The target was an HNH endonuclease from Clostridia.

Target sequence: MLRCQICGKPAERHHIVYKSQGGVDFPLNFKYLCPEHHRGEYGPHKNRKLDLKYKLEMQHKLEKLLYKKFYTLDELITLLQINKGMLKKLLKDCKLYKEGYKSFDVIYRLMGRKIYTESMMEEYYDFIANF

Starting minibinder sequence: SEEEKQRRFEEIKKELARIFSRYLKGKISVKKIEKLFEDMNVDQFIDLLEQILDNLKKNASPGDKDAQALMAILRTFIRELKRLQ

Co-folded model of the target and the binder:
Amino acid sequence: MLRCQICGKPAERHHIVYKSQGGVDFPLNFKYLCPEHHRGEYGPHKNRKLDLKYKLEMQHKLEKLLYKKFYTLDELITLLQINKGMLKKLLKDCKLYKEGYKSFDVIYRLMGRKIYTESMMEEYYDFIANF
Amino acid sequence: SEEEKQRRFEEIKKELARIFSRYLKGKISVKKIEKLFEDMNVDQFIDLLEQILDNLKKNASPGDKDAQALMAILRTFIRELKRLQ
Repeated sequence: MLRCQICGKPAERHHIVYKSQGGVDFPLNFKYLCPEHHRGEYGPHKNRKLDLKYKLEMQHKLEKLLYKKFYTLDELITLLQINKGMLKKLLKDCKLYKEGYKSFDVIYRLMGRKIYTESMMEEYYDFIANF
Repeated sequence: SEEEKQRRFEEIKKELARIFSRYLKGKISVKKIEKLFEDMNVDQFIDLLEQILDNLKKNASPGDKDAQALMAILRTFIRELKRLQ
């Protein structure tokens, strides 16, 4: 039984980078949250700060996992635990170097073609403060 | 349809980006505001608008016609966005 990572109640699977944002199925893109912590007031669907926090955490985990500059397709399949066909599709127009794919390019695609930064949370609240 | 709702949501984000940029007298460009809105879902966007509305209520005087007009616009868009859900 899947358990909520916040409270321990029965959970459902949340895509940290949503499928609508270009997110794909692999373990680091999953968080397990009860309905309240998933879609409720204090969940990522309603709380922008928490959504950005989870995305920043995912991106950091990817950067730590893919610490080398280049990785082969087979290395990526093993490390990411991702379907081969899905990864090939995701990377089909990425430059393939002699050493493999650049880790930065891979992470960028896994994050839905976006780079998340701490300043994005600051920008959100700075915008609101103008009013 | 869900496709129509999504298209309308994207239209509202673009329209509000223009309205906010005008209200702030170009301090923040339309494109910068659009980028800020880009990956928000409808619930997150409603929450953003409600926070802005709350700040306007706290900070604007009753005589501030520009703020009063913006608050009316925000109330209208918040209602429409809630109907899209």

All structures and outcomes described here were computational predictions, untested by experiment.

In round 1, Leu16→Met/Asn55→Arg in the binder was predicted to make little difference to binding. Position 16 made no persistent target contact with either side chain. Arg55, in helix 3, preserved the asparagine's hydrogen bond to the backbone of target Ile128 and its packing against Phe131. It also packed against Ile128, while binder Gln51 ceased to. The starting design remained the baseline.

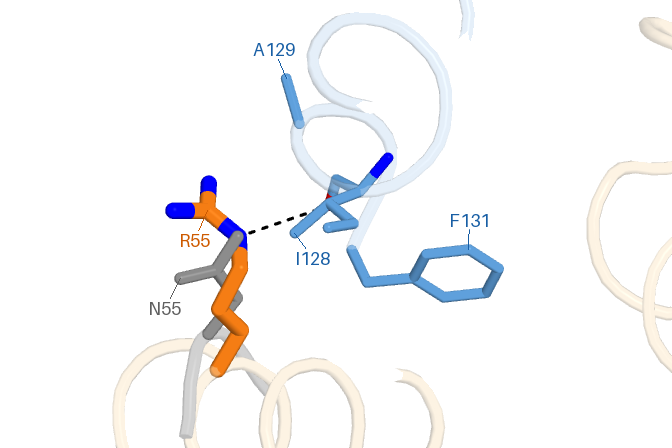
Asn55→Arg, with the old side chain in gray, the new in orange, and target Ile128, Ala129 and Phe131 in blue. Here and below, any dashes link polar atoms that lie close in one sampled model; the discussion ignores those that don't recur across predictions.

With Gln44→Ile in round 2, the target was expected to be held more tightly. The glutamine, early in helix 3, had hydrogen-bonded to target Tyr18, Asp51 and the Pro44 backbone. Isoleucine instead packed along target His45, Lys46, Asn47, Arg48 and Asp51, and binder Asn41 took up a hydrogen bond to Tyr18. Nonpolar packing may have suited this polar patch because long charged side chains also offer hydrocarbon surface. Ile44 entered the baseline.

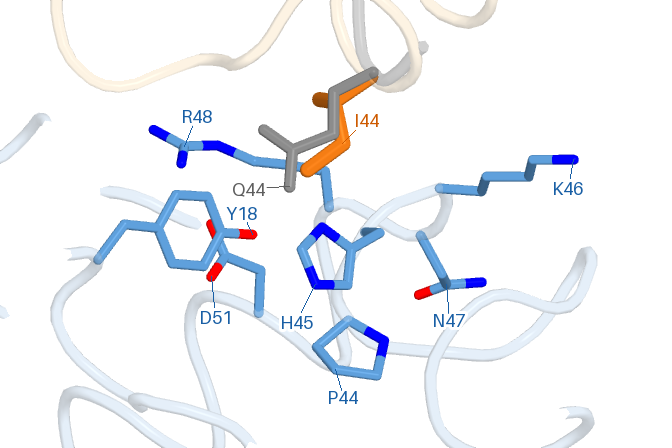
Gln44→Ile beside target Tyr18, Pro44 through Arg48, and Asp51.

The Leu24→Ile variant of round 3 brought neither gain nor loss in modelled binding and was set aside. Both isomers rested against target Asn130 and Phe131 from helix 1, suggesting that side-chain branching mattered little here.

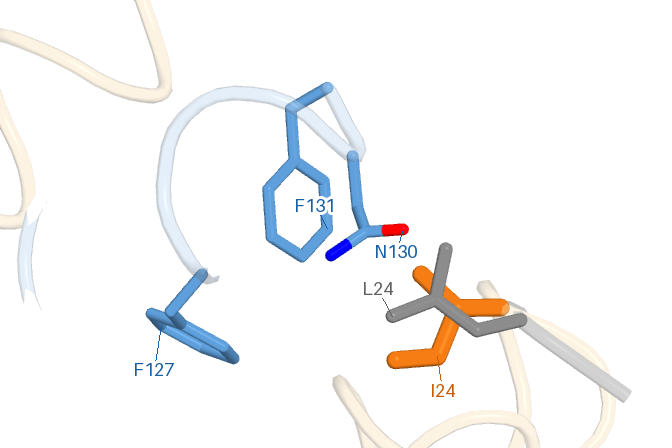
Leu24→Ile beside target Phe127, Asn130 and Phe131.

In round 4, Ile33→Ser was expected to leave affinity intact. The isoleucine in helix 2 had packed against target Phe127, which serine only grazed, and binder Leu36 lost contact with target Glu123. Other binder residues around Phe127 probably made Ile33 dispensable. The baseline was unchanged.

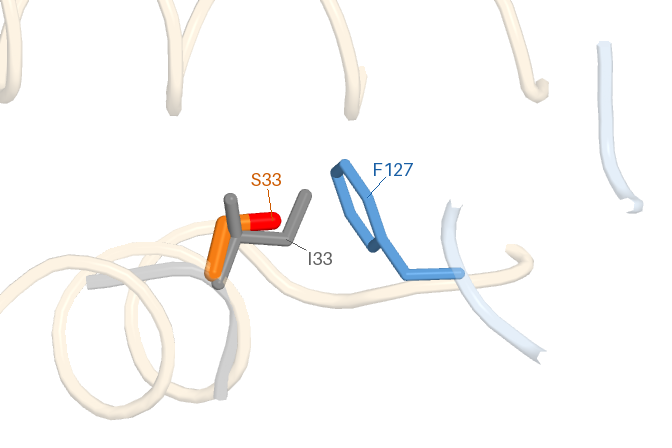
Ile33→Ser beside target Phe127.

Predicted binding of the Leu70→Tyr variant in round 5 paralleled that of the baseline, which was retained. Leucine had reached target Phe131 from helix 4, whereas tyrosine found no lasting contact, so this interaction appeared peripheral.

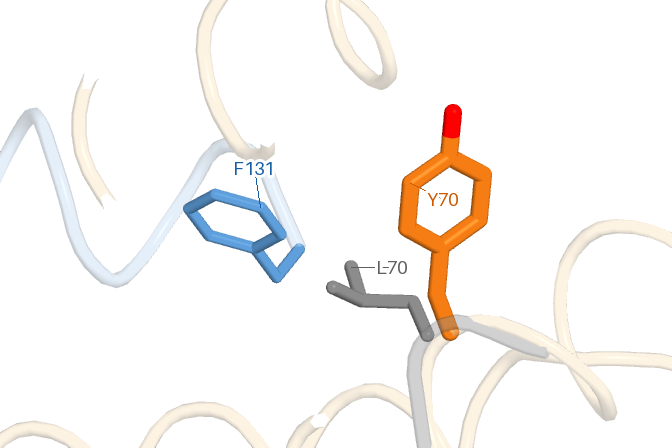
Leu70→Tyr with target Phe131.

In round 6, Arg18→Lys/Leu48→Met was computed to be roughly neutral and was not adopted. Neither residue at position 18 engaged the target consistently. Met48, in helix 3, kept the leucine's contacts with target Tyr124 and Ile128 and extended to Phe127, without evident benefit.

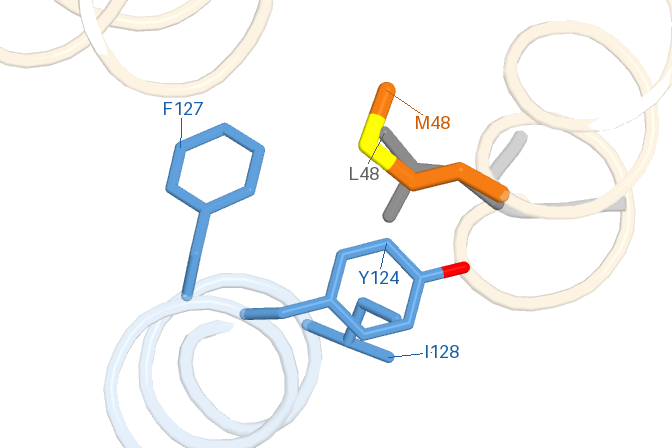
Leu48→Met beside target Tyr124, Phe127 and Ile128.

With Asn55→Ser in round 7, the target was expected to be held about as tightly as before. Serine still lay against target Phe131 and hydrogen-bonded to its backbone instead of that of Ile128, apparently an even exchange. The baseline kept Asn55.

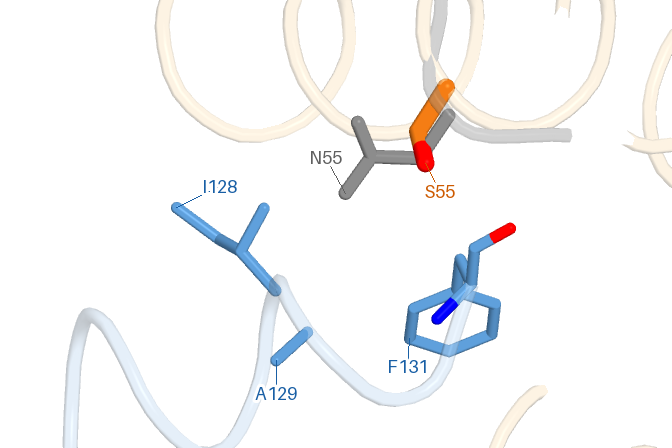
Asn55→Ser beside target Ile128, Ala129 and Phe131.

The Gln51→Asn variant of round 8 showed no predicted gain or loss and was not carried forward. The shorter amide in helix 3 still touched target Ile128 but lost the hydrogen bond to Tyr124, which therefore seemed to contribute little.

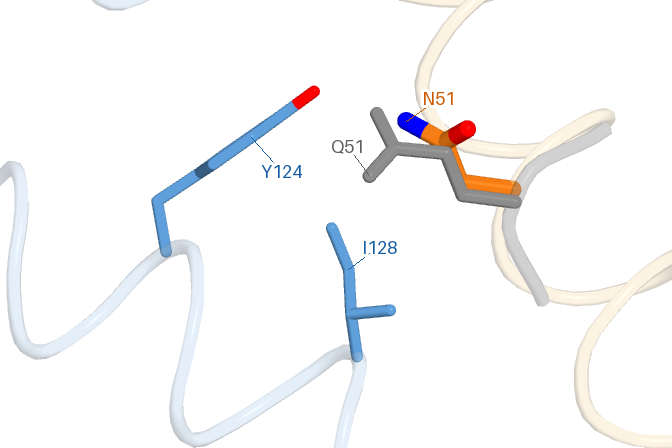
Gln51→Asn beside target Tyr124 and Ile128.

In round 9, Asp39→Met was expected to lower affinity sharply. In the loop between helices 2 and 3, the aspartate had formed a salt bridge with target Arg48, hydrogen-bonded to Tyr116 and, through its backbone, to Gln21, and packed against Lys114. Methionine touched target Ile115 and Met120 instead. The binder shifted, losing the links from its Glu38 to target Lys114 and from its Asn41 to target Tyr18. The carboxylate probably anchored the loop despite the nearby like charge of target Asp51, and Asp39 was retained.

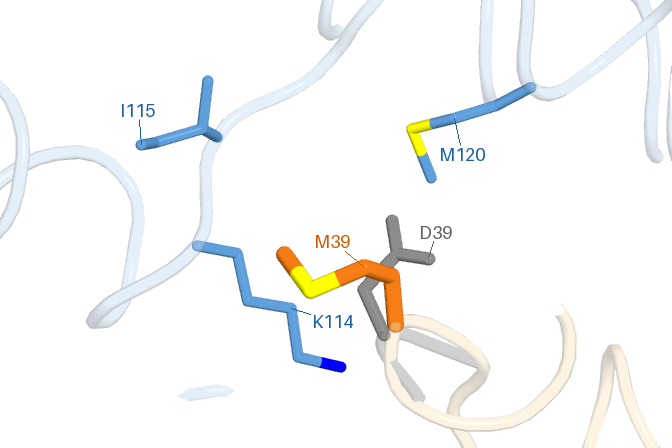
Asp39→Met with target Lys114, Ile115 and Met120, the earlier binder superposed on the new pose.

Modelled binding of the Ile44→Phe variant in round 10 fell below the baseline. The ring kept the isoleucine's partners and added target Pro44, but hydrogen bonds from binder Asp39 to target Tyr116 and from binder Asn41 to target Tyr18 disappeared. Its bulk may have disturbed the adjoining binder loop. Ile44 stayed.

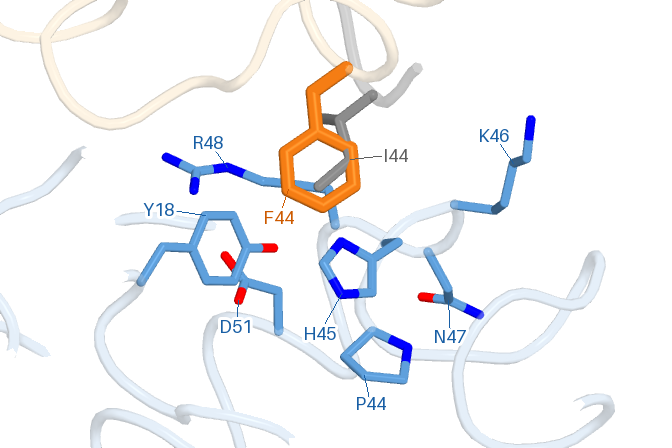
Ile44→Phe beside target Tyr18, Pro44 through Arg48, and Asp51.

In round 11, Met40→Leu/Asn41→Ser was a predicted improvement. Within the binder loop, Leu40 lay against target Arg48 and Tyr124, as methionine had. Ser41 still touched target Tyr18 but hydrogen-bonded to the His45 backbone instead. The backbone of binder Lys35 gained a hydrogen bond to target Lys114, and binder Ile44 reached target Tyr124, which lost its bond to binder Gln51. This round alone could not apportion the credit, and both changes entered the baseline.

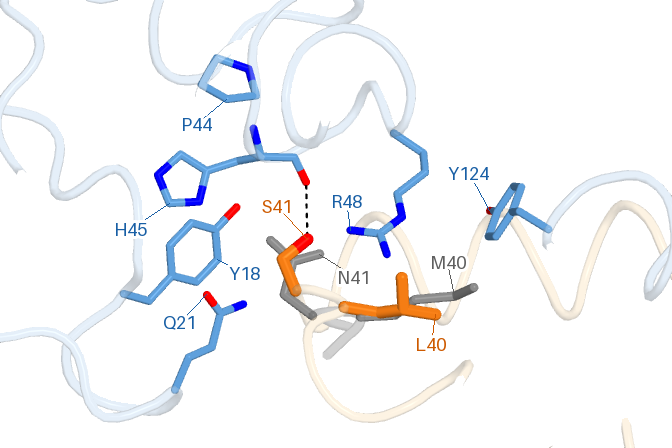
Met40→Leu/Asn41→Ser beside target Tyr18, His45, Arg48 and Tyr124.

With the reversion Ser41→Asn in round 12, the target was expected to be held more weakly. Asparagine hydrogen-bonded to both target Tyr18 and the His45 backbone, yet the bond between binder Lys35 and target Lys114 was lost. Serine thus mattered with Leu40 present, perhaps because its small size let the loop seat better, and it was kept.

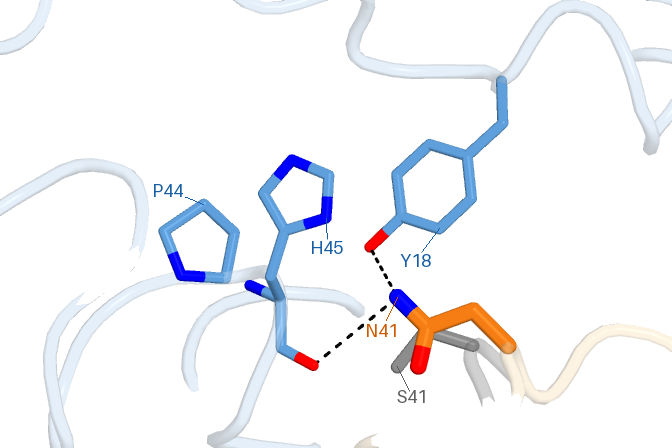
Ser41→Asn beside target Tyr18, Pro44 and His45.

The Phe20→Tyr/Phe37→Lys variant of round 13 was predicted to bind far worse and was dropped. Phe20 in helix 1 had contacted target Phe127 and Phe131, and Phe37 in helix 2 had also met Phe127. The variant could not be placed reliably, so its contacts were unknown. Adding a hydroxyl and a charge to this aromatic cluster may have disrupted the interface or the binder's fold, but neither change was tested alone.

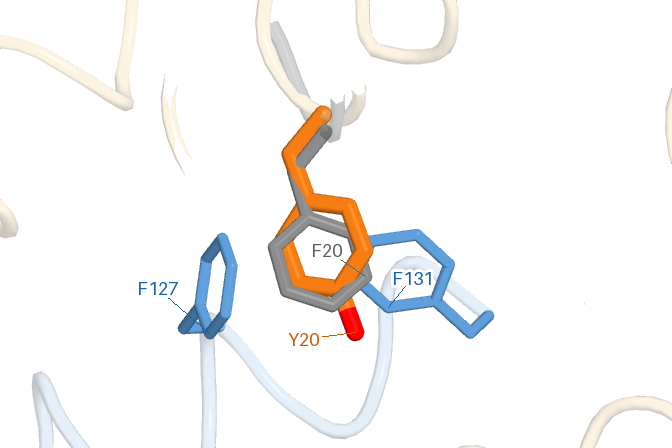
Phe20→Tyr with target Phe127 and Phe131, the variant superposed on the earlier design's pose.

In round 14, Thr76→Ala was expected to leave affinity essentially unaltered and was not adopted. This helix 4 position had no stable target contact before or after the change.

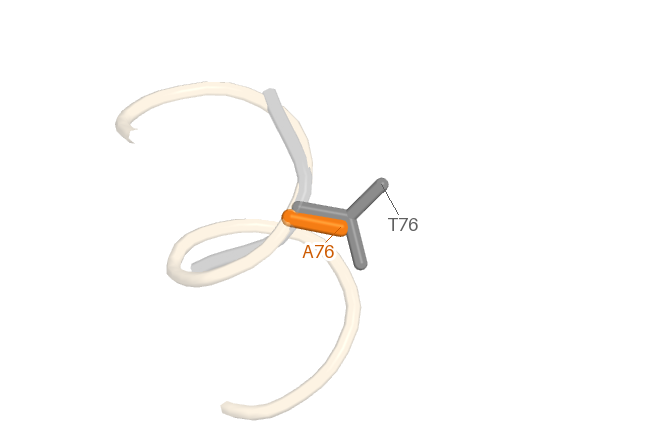
Thr76→Ala, with no target residue near enough to be shown.

Computed binding of the Glu15→Ile/Leu48→Met variant in round 15 was comparable to the baseline. Position 15 in helix 1 formed no regular contact either way, and Met48 again added target Phe127 to Tyr124 and Ile128. Neither change was kept.

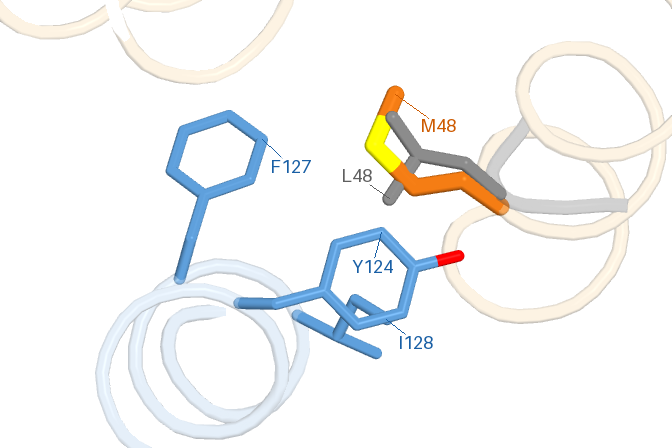
Leu48→Met with target Tyr124, Phe127 and Ile128.

In round 16, Leu24→Asn/Ile52→Phe had little predicted net effect. Asn24 kept contact with target Phe131 but not Asn130. Phe52, in helix 3, retained target Phe127, Ile128 and Phe131 and added packing and a backbone hydrogen bond to Asn130. Binder Lys27 lost its own bond to that residue, and binder Ile28 and Leu48 changed partners. Gains and losses may have cancelled, and the baseline stood.

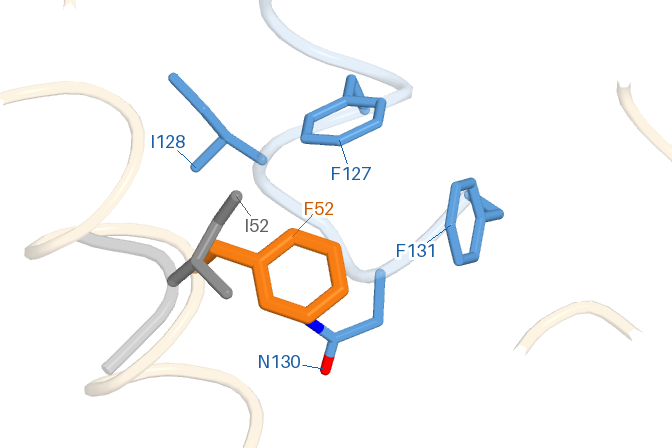
Ile52→Phe beside target Phe127, Ile128, Asn130 and Phe131.

The Ile52→Val variant of round 17 neither gained nor lost predicted affinity and was set aside. The smaller valine kept target Ile128 and Phe131 but no longer reached Phe127, which binder Leu48 now touched, possibly in compensation.

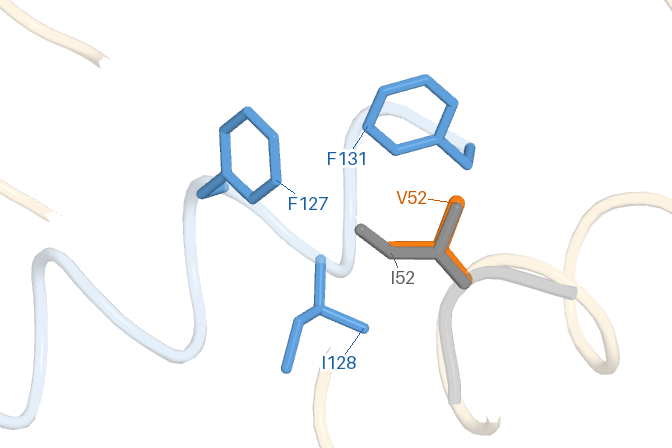
Ile52→Val beside target Phe127, Ile128 and Phe131.

The best design was the baseline from round 11, carrying Met40→Leu/Asn41→Ser/Gln44→Ile. It was predicted to bind far better than the starting design, with a confidently modelled interface.

Final sequence: SEEEKQRRFEEIKKELARIFSRYLKGKISVKKIEKLFEDLSVDIFIDLLEQILDNLKKNASPGDKDAQALMAILRTFIRELKRLQ

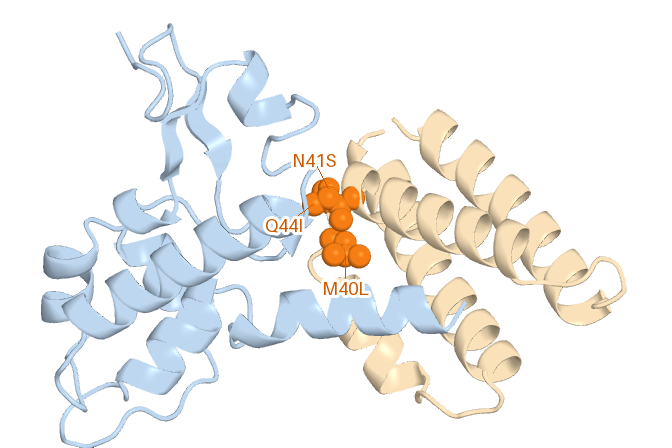
The final complex, with the target in pale blue, the binder in pale orange and side chains differing from the start as orange spheres.

Overall, the predictions favored a binder engaging two regions of this target. The gains came at the polar region around target Tyr18, His45 through Arg48, Lys114 and Tyr116. There the preferred binder residues were aspartate at 39 to pair with target Arg48, a small serine at 41 alongside leucine at 40, and an aliphatic isoleucine at 44. Methionine at 39, asparagine at 41, and glutamine or phenylalanine at 44 were disfavored, even where they offered extra hydrogen bonds or packing.

At the hydrophobic region formed by target Tyr124, Phe127, Ile128 and Phe131, the predictions favored keeping the binder's Phe20 and Phe37 and avoiding their joint replacement with more polar residues. Binder positions 48 and 52 accepted each nonpolar side chain tried, while positions 24, 33, 51, 55 and 70 tolerated substitution without any predicted gain in affinity.